# Side-chain changes in a minibinder against a DUF1284 protein

A leucine ends the chain of the target, a DUF1284 domain-containing protein from Clostridia, offering a binder both a greasy side chain and backbone oxygens. The structures and changes in binding described here all come from computation, not experiment.

Target sequence: MIKLRPHHIMCFQGYEGKGYSQSFVLNMNRIHKELNEKAGLKIKIVFSTDDVCKKCPNKLSENYCSSNEKVMNLDSKVIRYLRLEEKIYTYAELVDKLSLSINGKIMDDVCGKCEWYKTSKCRANILNLAKGKIEL

Starting 70-residue minibinder: SFKAVRRELRRLYRASKKSEKGAKRFARRALRILDRIYKAGGIYTEKEAKILRAAYVAARRLWRKYFLNQ

Structure prediction before any mutation:
Amino acid sequence: MIKLRPHHIMCFQGYEGKGYSQSFVLNMNRIHKELNEKAGLKIKIVFSTDDVCKKCPNKLSENYCSSNEKVMNLDSKVIRYLRLEEKIYTYAELVDKLSLSINGKIMDDVCGKCEWYKTSKCRANILNLAKGKIEL
Amino acid sequence: SFKAVRRELRRLYRASKKSEKGAKRFARRALRILDRIYKAGGIYTEKEAKILRAAYVAARRLWRKYFLNQ
Repeated sequence: MIKLRPHHIMCFQGYEGKGYSQSFVLNMNRIHKELNEKAGLKIKIVFSTDDVCKKCPNKLSENYCSSNEKVMNLDSKVIRYLRLEEKIYTYAELVDKLSLSINGKIMDDVCGKCEWYKTSKCRANILNLAKGKIEL
Repeated sequence: SFKAVRRELRRLYRASKKSEKGAKRFARRALRILDRIYKAGGIYTEKEAKILRAAYVAARRLWRKYFLNQ
């Protein structure tokens, strides 16, 4: 079962294969593929290091990274915005929570200092979800 | 098959834009269809999985509006 910390849910909405290192990118690609191909995929929300962190060069120990205070603060924001609990969700439920709760101001607050945010489609993708632009 | 599922979801969604009765019907039936698919699991193309999630989001939005008064 894939484990994700709260702010990593946001990262996958505009993920385009960019990251800290080759091993990090390969791991992100694997998780991204599962998120986009497996119907009914269950995600364990965790409030510390997750499956993305496992290959992150900034990870220092099982529950700590070199930017730990910063990323815990980002998680706290996402928990509050999405009203997340530390439990199992389906990915569809998480996407629904994003569509209900997230706008451009919130995206800028959470992701605004991300190295890849300005060049990604993340903001546009989430805003389209929030507007209810649904193609069936 | 996925093609049949997409066709039914699309038919229900189009009707949902025409009336409150259609919207309630879409919310109920789409969530029932998606619950079966998600419980069964399976591998879909990225496009197919996005269509299922989009239908889920649309159905949940109407469910909250008409059955949870939100």

In the starting model, binder helices 1 and 3 meet that terminal leucine, Leu136. Helix 3 also crosses the target helix bearing Ala92 and Asp96, while the binder loop before it runs along target Glu37 to Ala39. Each round changes the current lead, initially the starting design.

## Round 1: R10Q and R53H

Problem: What happens when arginines in binder helices 1 and 3 become glutamine and histidine?

Solution: Predicted binding is far weaker. Binder Arg10 hydrogen-bonds to the backbone of target Leu136, and binder Arg53 to target Asn36 and the Leu35 backbone. The shorter replacements may not reach, but the variant cannot be placed reliably, and neither change can be blamed alone.

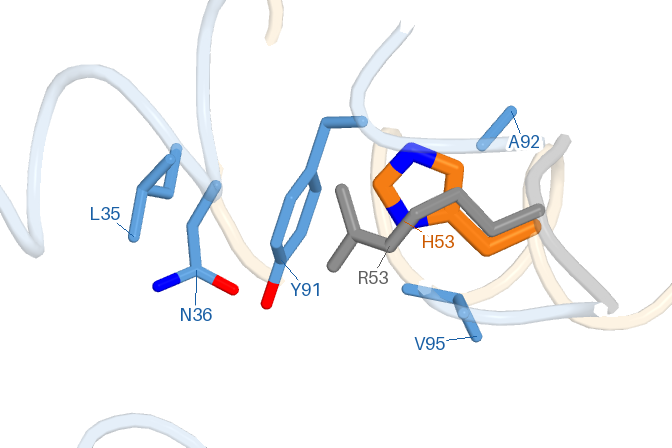
R53H beside target Leu35, Asn36 and Tyr91, with the old side chain gray, the new one orange and target residues blue. Only one of the repeated predictions is pictured each time, with dashes for its possible hydrogen bonds; the discussion ignores those that don't recur across predictions.

## Round 2: R6E

Problem: How does reversing a charge in helix 1 affect the design?

Solution: Predicted affinity falls. Binder Arg6 only grazes target Leu136, and glutamate finds no lasting partner; binder Ala58 also loses target Ile134. An acid may be unwelcome near the target's negatively charged chain end.

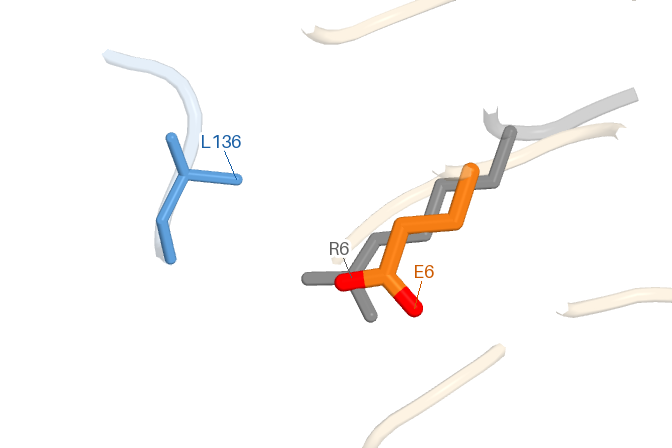
R6E near target Leu136.

## Round 3: G42R

Problem: What follows when a glycine in the binder loop becomes arginine?

Solution: The change is predicted to be deleterious. Binder Gly42 shares a backbone hydrogen bond with target Ala39, which arginine merely brushes. Glycine probably permits a loop shape that suits this bond, and new packing of binder Ile51 on target Leu136 does not compensate.

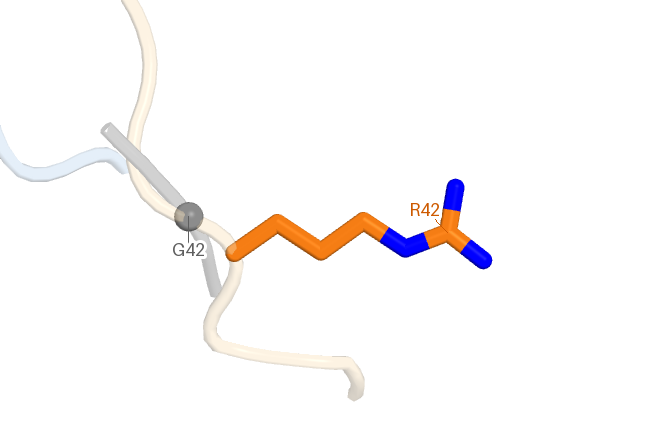
G42R, with no target residue near enough to be drawn.

## Round 4: R10I and I51P

Problem: How do isoleucine in helix 1 and proline in helix 3 fare together?

Solution: They bring a predicted loss. Both new residues rest against target Leu136, but the hydrogen bond to its backbone passes from binder position 10 to Arg6. Binder Ala55 loses target Leu136, and binder Tyr56 loses target Asp96. Proline may distort helix 3, though its effect is not isolated.

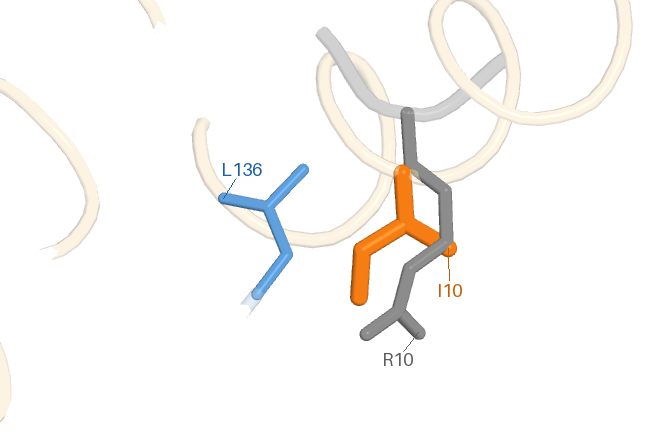
R10I beside target Leu136.

## Round 5: Y56F

Problem: What does removing a tyrosine hydroxyl from helix 3 do?

Solution: It is predicted to be neutral. Phenylalanine keeps the ring's contacts with target Ala92 and Asp96 and adds Glu93, while binder Phe26 reaches target Leu136. The hydroxyl appears dispensable. The starting design remains the current lead.

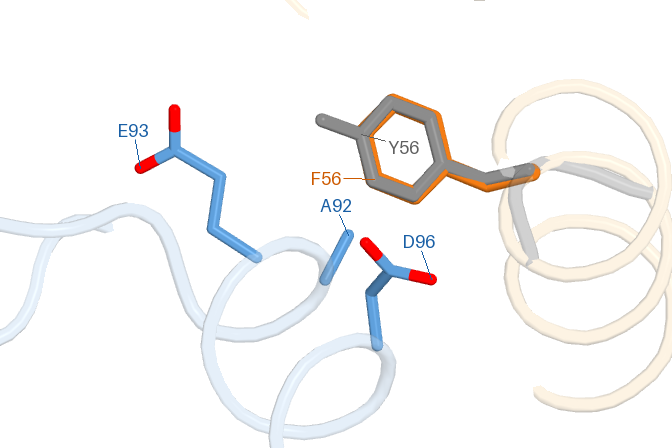
Y56F against target Ala92, Glu93 and Asp96.

## Round 6: A54L

Problem: What is the effect of enlarging this helix 3 alanine to leucine?

Solution: Predicted affinity rises, and A54L joins the current lead. Either side chain contacts target Ile134, but leucine offers more nonpolar surface. Binder Arg61 also gains a hydrogen bond to the backbone of target Leu129, so part of the benefit may be indirect.

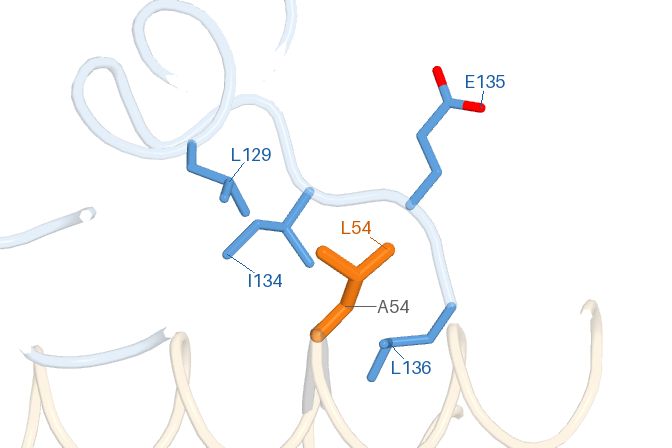
A54L among target Leu129, Ile134, Glu135 and Leu136.

## Round 7: R61S

Problem: How does serine compare with arginine at this helix 3 position?

Solution: There is a large predicted loss. Binder Arg61 bonds to the backbone of target Leu129, whereas serine makes no persistent contact. Serine can donate a hydrogen bond too, but is presumably too short to span the gap.

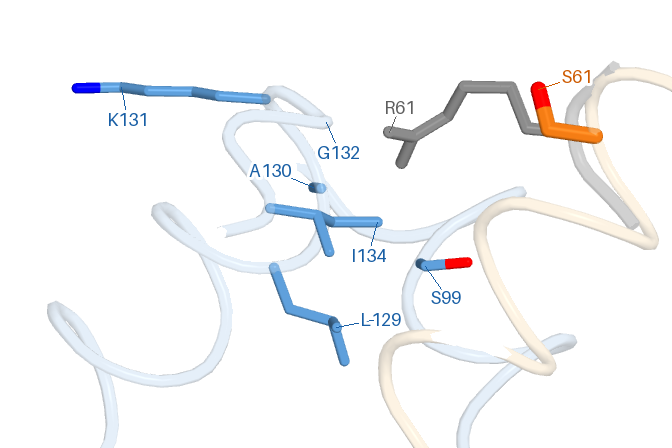
R61S near target Leu129, Ala130 and Lys131.

## Round 8: A49N and Y56S

Problem: What comes of placing asparagine and serine in helix 3?

Solution: Predicted affinity falls steeply. In the current lead, binder Ala49 skims target Asn36 and Glu37, and binder Tyr56 covers target Ala92, Glu93 and Asp96. The variant has no dependable docked structure. Losing the ring is a plausible cause, but the asparagine may contribute.

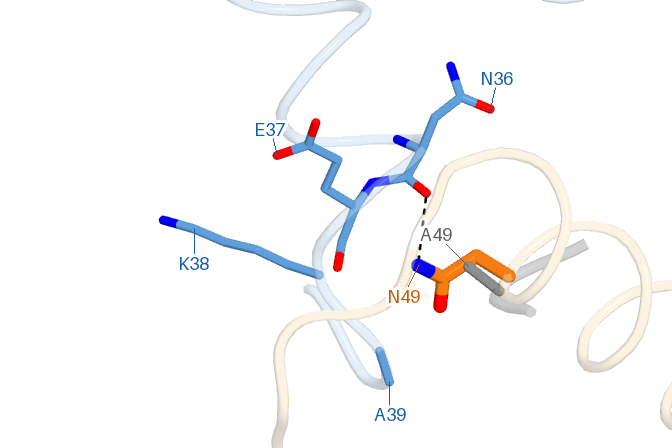
A49N beside target Asn36, Glu37, Lys38 and Ala39.

## Round 9: R53Y

Problem: What happens when this helix 3 arginine becomes tyrosine?

Solution: The change is predicted to be strongly deleterious. Binder Arg53 hydrogen-bonds to target Asn36 and the Leu35 backbone while lying against target Tyr91. The variant's placement is uncertain, but tyrosine, like histidine earlier, probably cannot reproduce arginine's flexible reach and hydrogen-bonding tip.

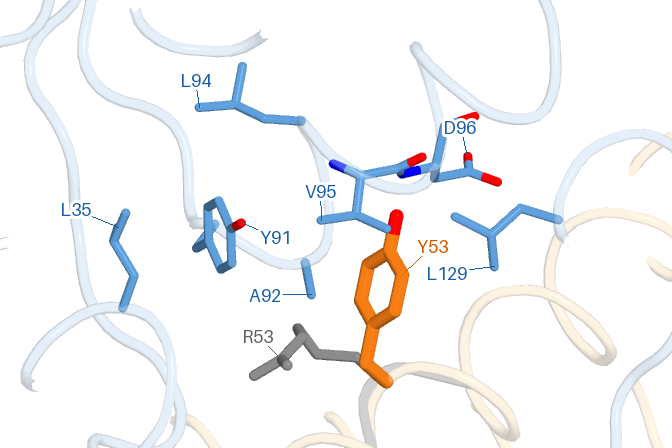
R53Y laid onto the earlier design's pose, near target Leu35, Tyr91 and Val95.

## Round 10: F26L and A58N

Problem: How does the design respond to leucine in helix 2 and asparagine in helix 3?

Solution: Predicted binding is much weaker. Binder Phe26 touches target Leu136, but leucine does not hold that contact, and binder Ala55 loses it too. Asparagine still meets target Ile134, now setting a polar amide against hydrocarbon. Either change could loosen the packing around the target's tail.

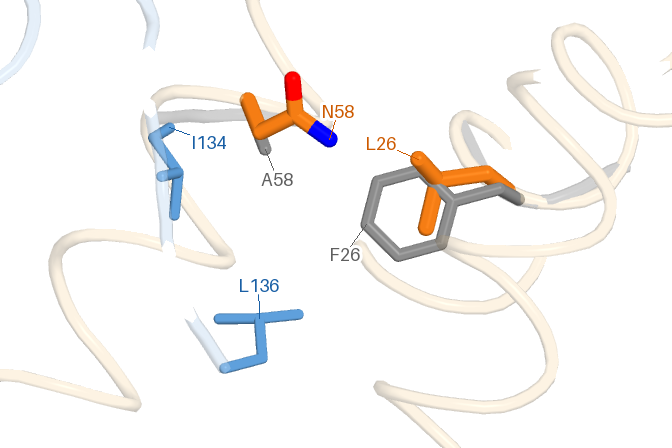
A58N and F26L with target Ile134 and Leu136.

## Round 11: Y56H

Problem: What does exchanging tyrosine for histidine in helix 3 do?

Solution: Predicted affinity falls sharply. Histidine retains target Ala92 but gives up Glu93 and Asp96, although binder Val57 picks up target Ser99. Since phenylalanine is tolerated, this position seems to need a larger, more hydrophobic ring than histidine's.

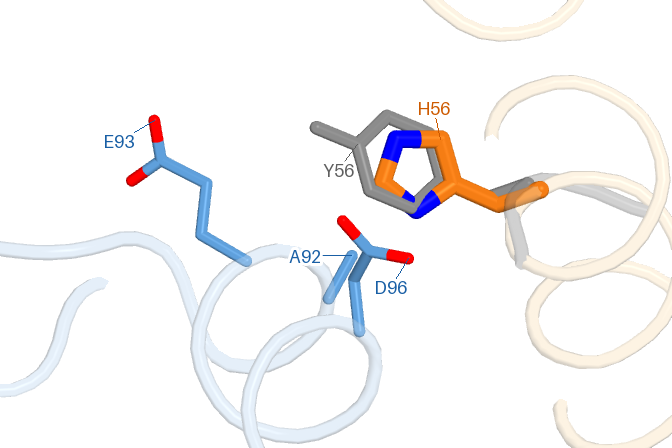
Y56H beside target Ala92, Glu93 and Asp96.

## Round 12: I43P

Problem: What results from putting proline in the binder loop?

Solution: A large predicted loss follows. Binder Ile43 leans on target Lys38, while proline only brushes target Glu37. The backbone bond between binder Gly42 and target Ala39 also disappears, suggesting that proline's constrained backbone pulls the loop out of alignment.

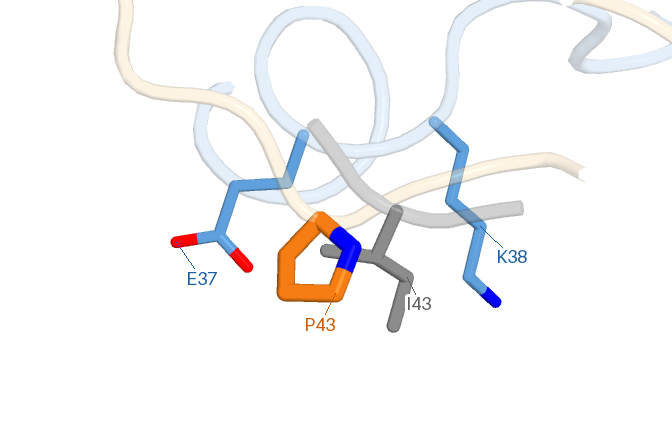
I43P near target Glu37 and Lys38.

## Round 13: A49P and A58L

Problem: How do proline and leucine perform in place of these helix 3 alanines?

Solution: Predicted binding is weaker. Proline sits more snugly against target Asn36 and Glu37, and leucine keeps target Ile134. Binder Tyr13, Arg53 and Arg61 add contacts with target Glu135, Ala92 and Gly132, respectively. However, binder Arg10 loses its hydrogen bond to target Leu136. That may outweigh the extra packing, but the contacts give no clear explanation.

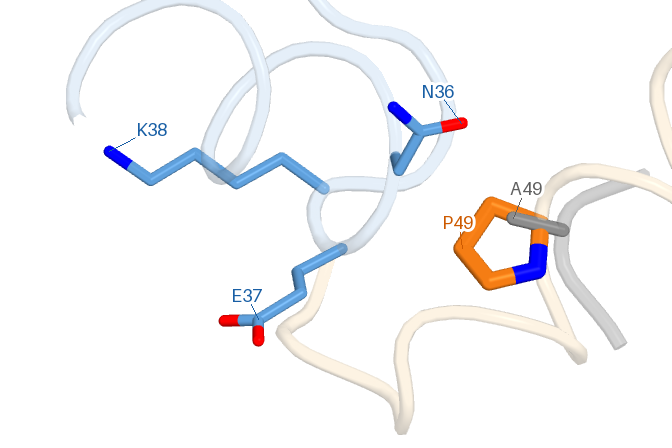
A49P beside target Asn36, Glu37 and Lys38.

## Round 14: Y44N and V57R

Problem: What do asparagine in the loop and arginine in helix 3 do together?

Solution: The pair is predicted to be highly deleterious. Binder Tyr44 pairs its backbone with target Glu37 and rests on target Ala39; binder Val57 nestles among target Val95, Asp96 and Ile134. No trustworthy complex emerges for the variant. Arginine may crowd valine's niche, or the loop may need its ring.

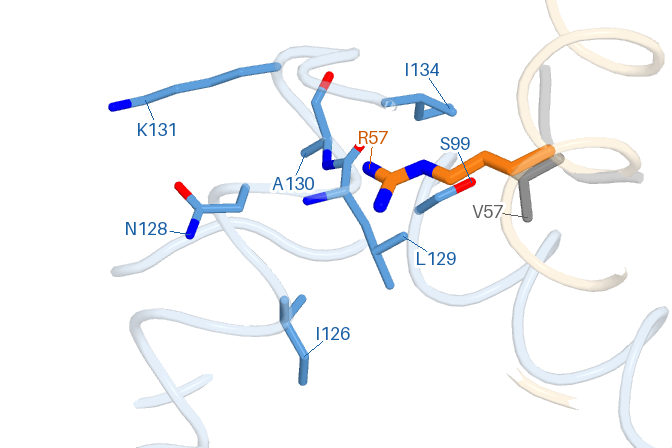
V57R laid onto the earlier design's pose, near target Ser99, Leu129 and Ile134.

## Round 15: A55D

Problem: What happens when this helix 3 alanine becomes aspartate?

Solution: Predicted affinity falls a long way. Binder Ala55 lies against target Leu136. The variant's binding arrangement is unresolved, but burying a charge beside a leucine, near the terminal carboxylate, is likely to be costly.

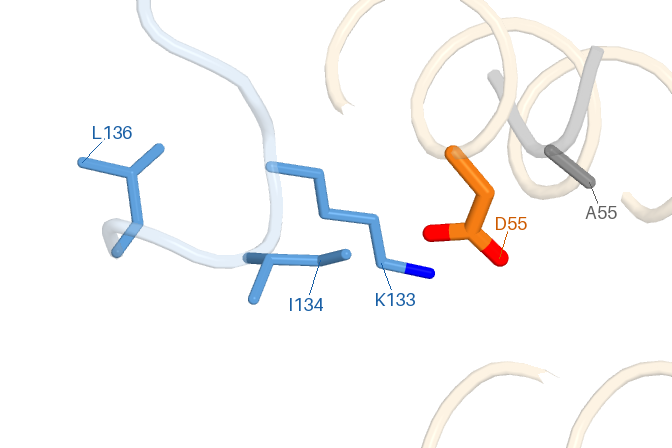
A55D near target Lys133, Ile134 and Leu136.

## Round 16: I51P and Y56E

Problem: How does helix 3 respond to proline combined with glutamate?

Solution: The predicted loss is large. Binder Ile51 scarcely meets target Leu136, whereas binder Tyr56 spreads over target Ala92, Glu93 and Asp96. The new contacts cannot be assigned with confidence. Glutamate may repel those target acids, and proline may disturb the helix.

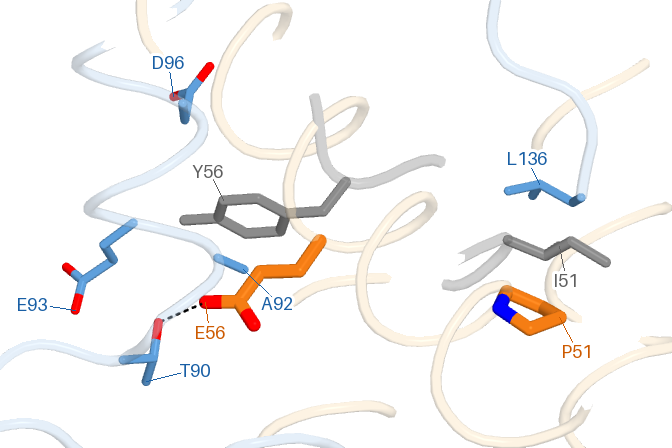
Y56E and I51P with target Ala92, Glu93, Asp96 and Leu136.

## Round 17: R64Y

Problem: What follows when an arginine late in helix 3 becomes tyrosine?

Solution: Predicted binding is far weaker. Binder Arg64 forms a salt bridge with target Asp96 and lies along target Leu100. The variant settles into no convincing position, plausibly because an uncharged ring cannot replace the ion pair.

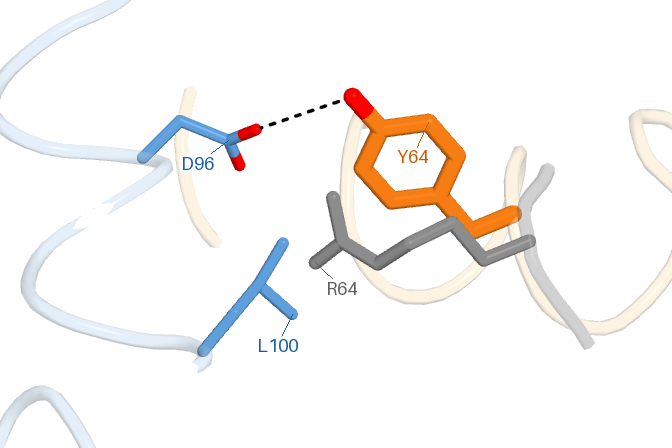
R64Y beside target Asp96 and Leu100.

## Round 18: A49S

Problem: What does adding a hydroxyl early in helix 3 do?

Solution: It is predicted to be beneficial, so A49S joins A54L in the current lead. Where alanine only skims target Asn36 and Glu37, serine packs against Asn36 and hydrogen-bonds to its backbone. A small donor seems to fit this gap.

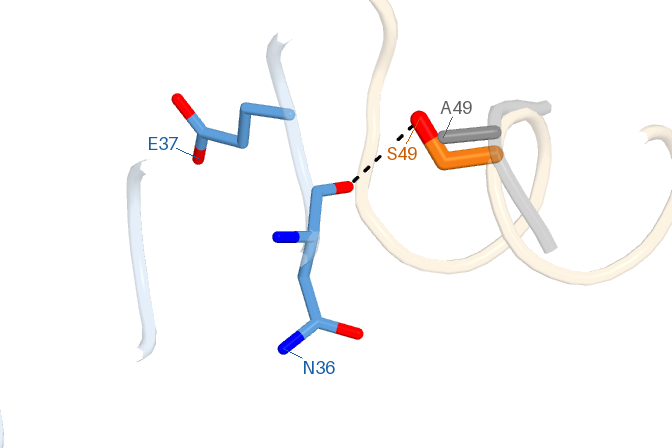
A49S beside target Asn36 and Glu37.

## Round 19: Y38F and I43Y

Problem: How do phenylalanine in helix 2 and tyrosine in the loop fare together?

Solution: They give a predicted gain, and both are kept. Binder Phe38 preserves the contacts with target Ala39, Gly40 and Ala92, while binder Tyr43 covers target Glu37 as well as Lys38. Elsewhere, binder Tyr13 gains a hydrogen bond to the target Ile134 backbone, binder Phe26 packs against target Leu136, and binder Leu54 loses target Ile134. Broader loop packing may help, but neither change is tested alone.

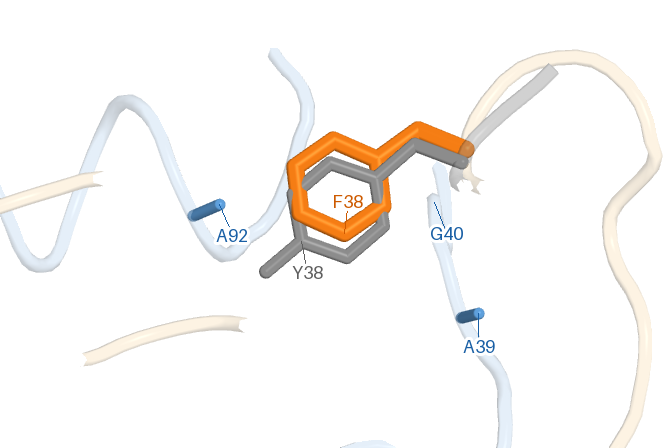
Y38F against target Ala39, Gly40 and Ala92.

## The resulting design

The best design overall carries Y38F, I43Y, A49S and A54L, and its predicted binding is much stronger than the starting design's, with a confidently modelled interface.

Final sequence: SFKAVRRELRRLYRASKKSEKGAKRFARRALRILDRIFKAGGYYTEKESKILRLAYVAARRLWRKYFLNQ

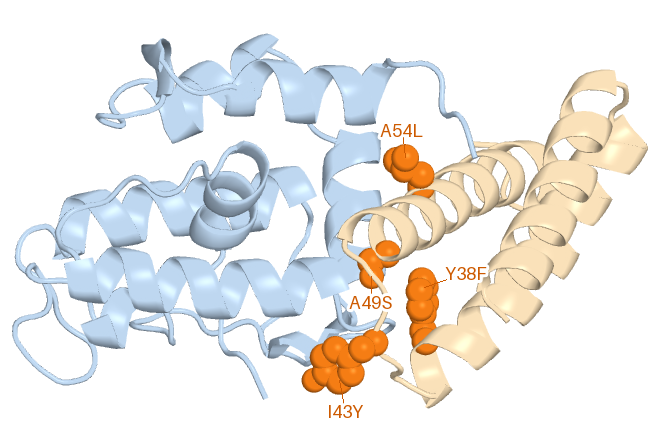
The whole final complex, with the target pale blue, the binder pale orange and side chains that differ from the start as orange spheres.

## What this target wants from a binder

The predictions favor arginines along binder helix 3. Arg53 reaches target Leu35 and Asn36, Arg61 bonds to the backbone of target Leu129 and Ala130, and Arg64 pairs with target Asp96. Each replacement tried alone at these positions brings a large predicted loss. Binder Arg60 also pairs with target Asp96, though it is untested. Nearby, binder position 56 suits tyrosine or phenylalanine, lying across target Ala92 and the neighboring acids.

Along target Asn36 to Gly40, the models favor backbone pairing through binder Gly42 and Tyr44, supported by a small hydrogen-bond donor, serine, at binder position 49. Binder Phe38 and Tyr43 are favored as an aromatic pair.

Around target Ile134 and Leu136, the favored binder surface is nonpolar, formed by Phe26, Ala55, Val57 and Ala58, with binder Arg10 and Tyr13 bonding to the tail's backbone. Leucine is preferred over alanine at binder position 54, although its direct contact does not persist in the final model.

The predictions argue against acids at binder positions 6 and 55, arginine at 42, proline at 43 and histidine at 56. Prolines in helix 3, arginine at 57, larger residues at 58 and replacements for Arg10 also appear unfavorable, with less certainty because each occurs only alongside another change.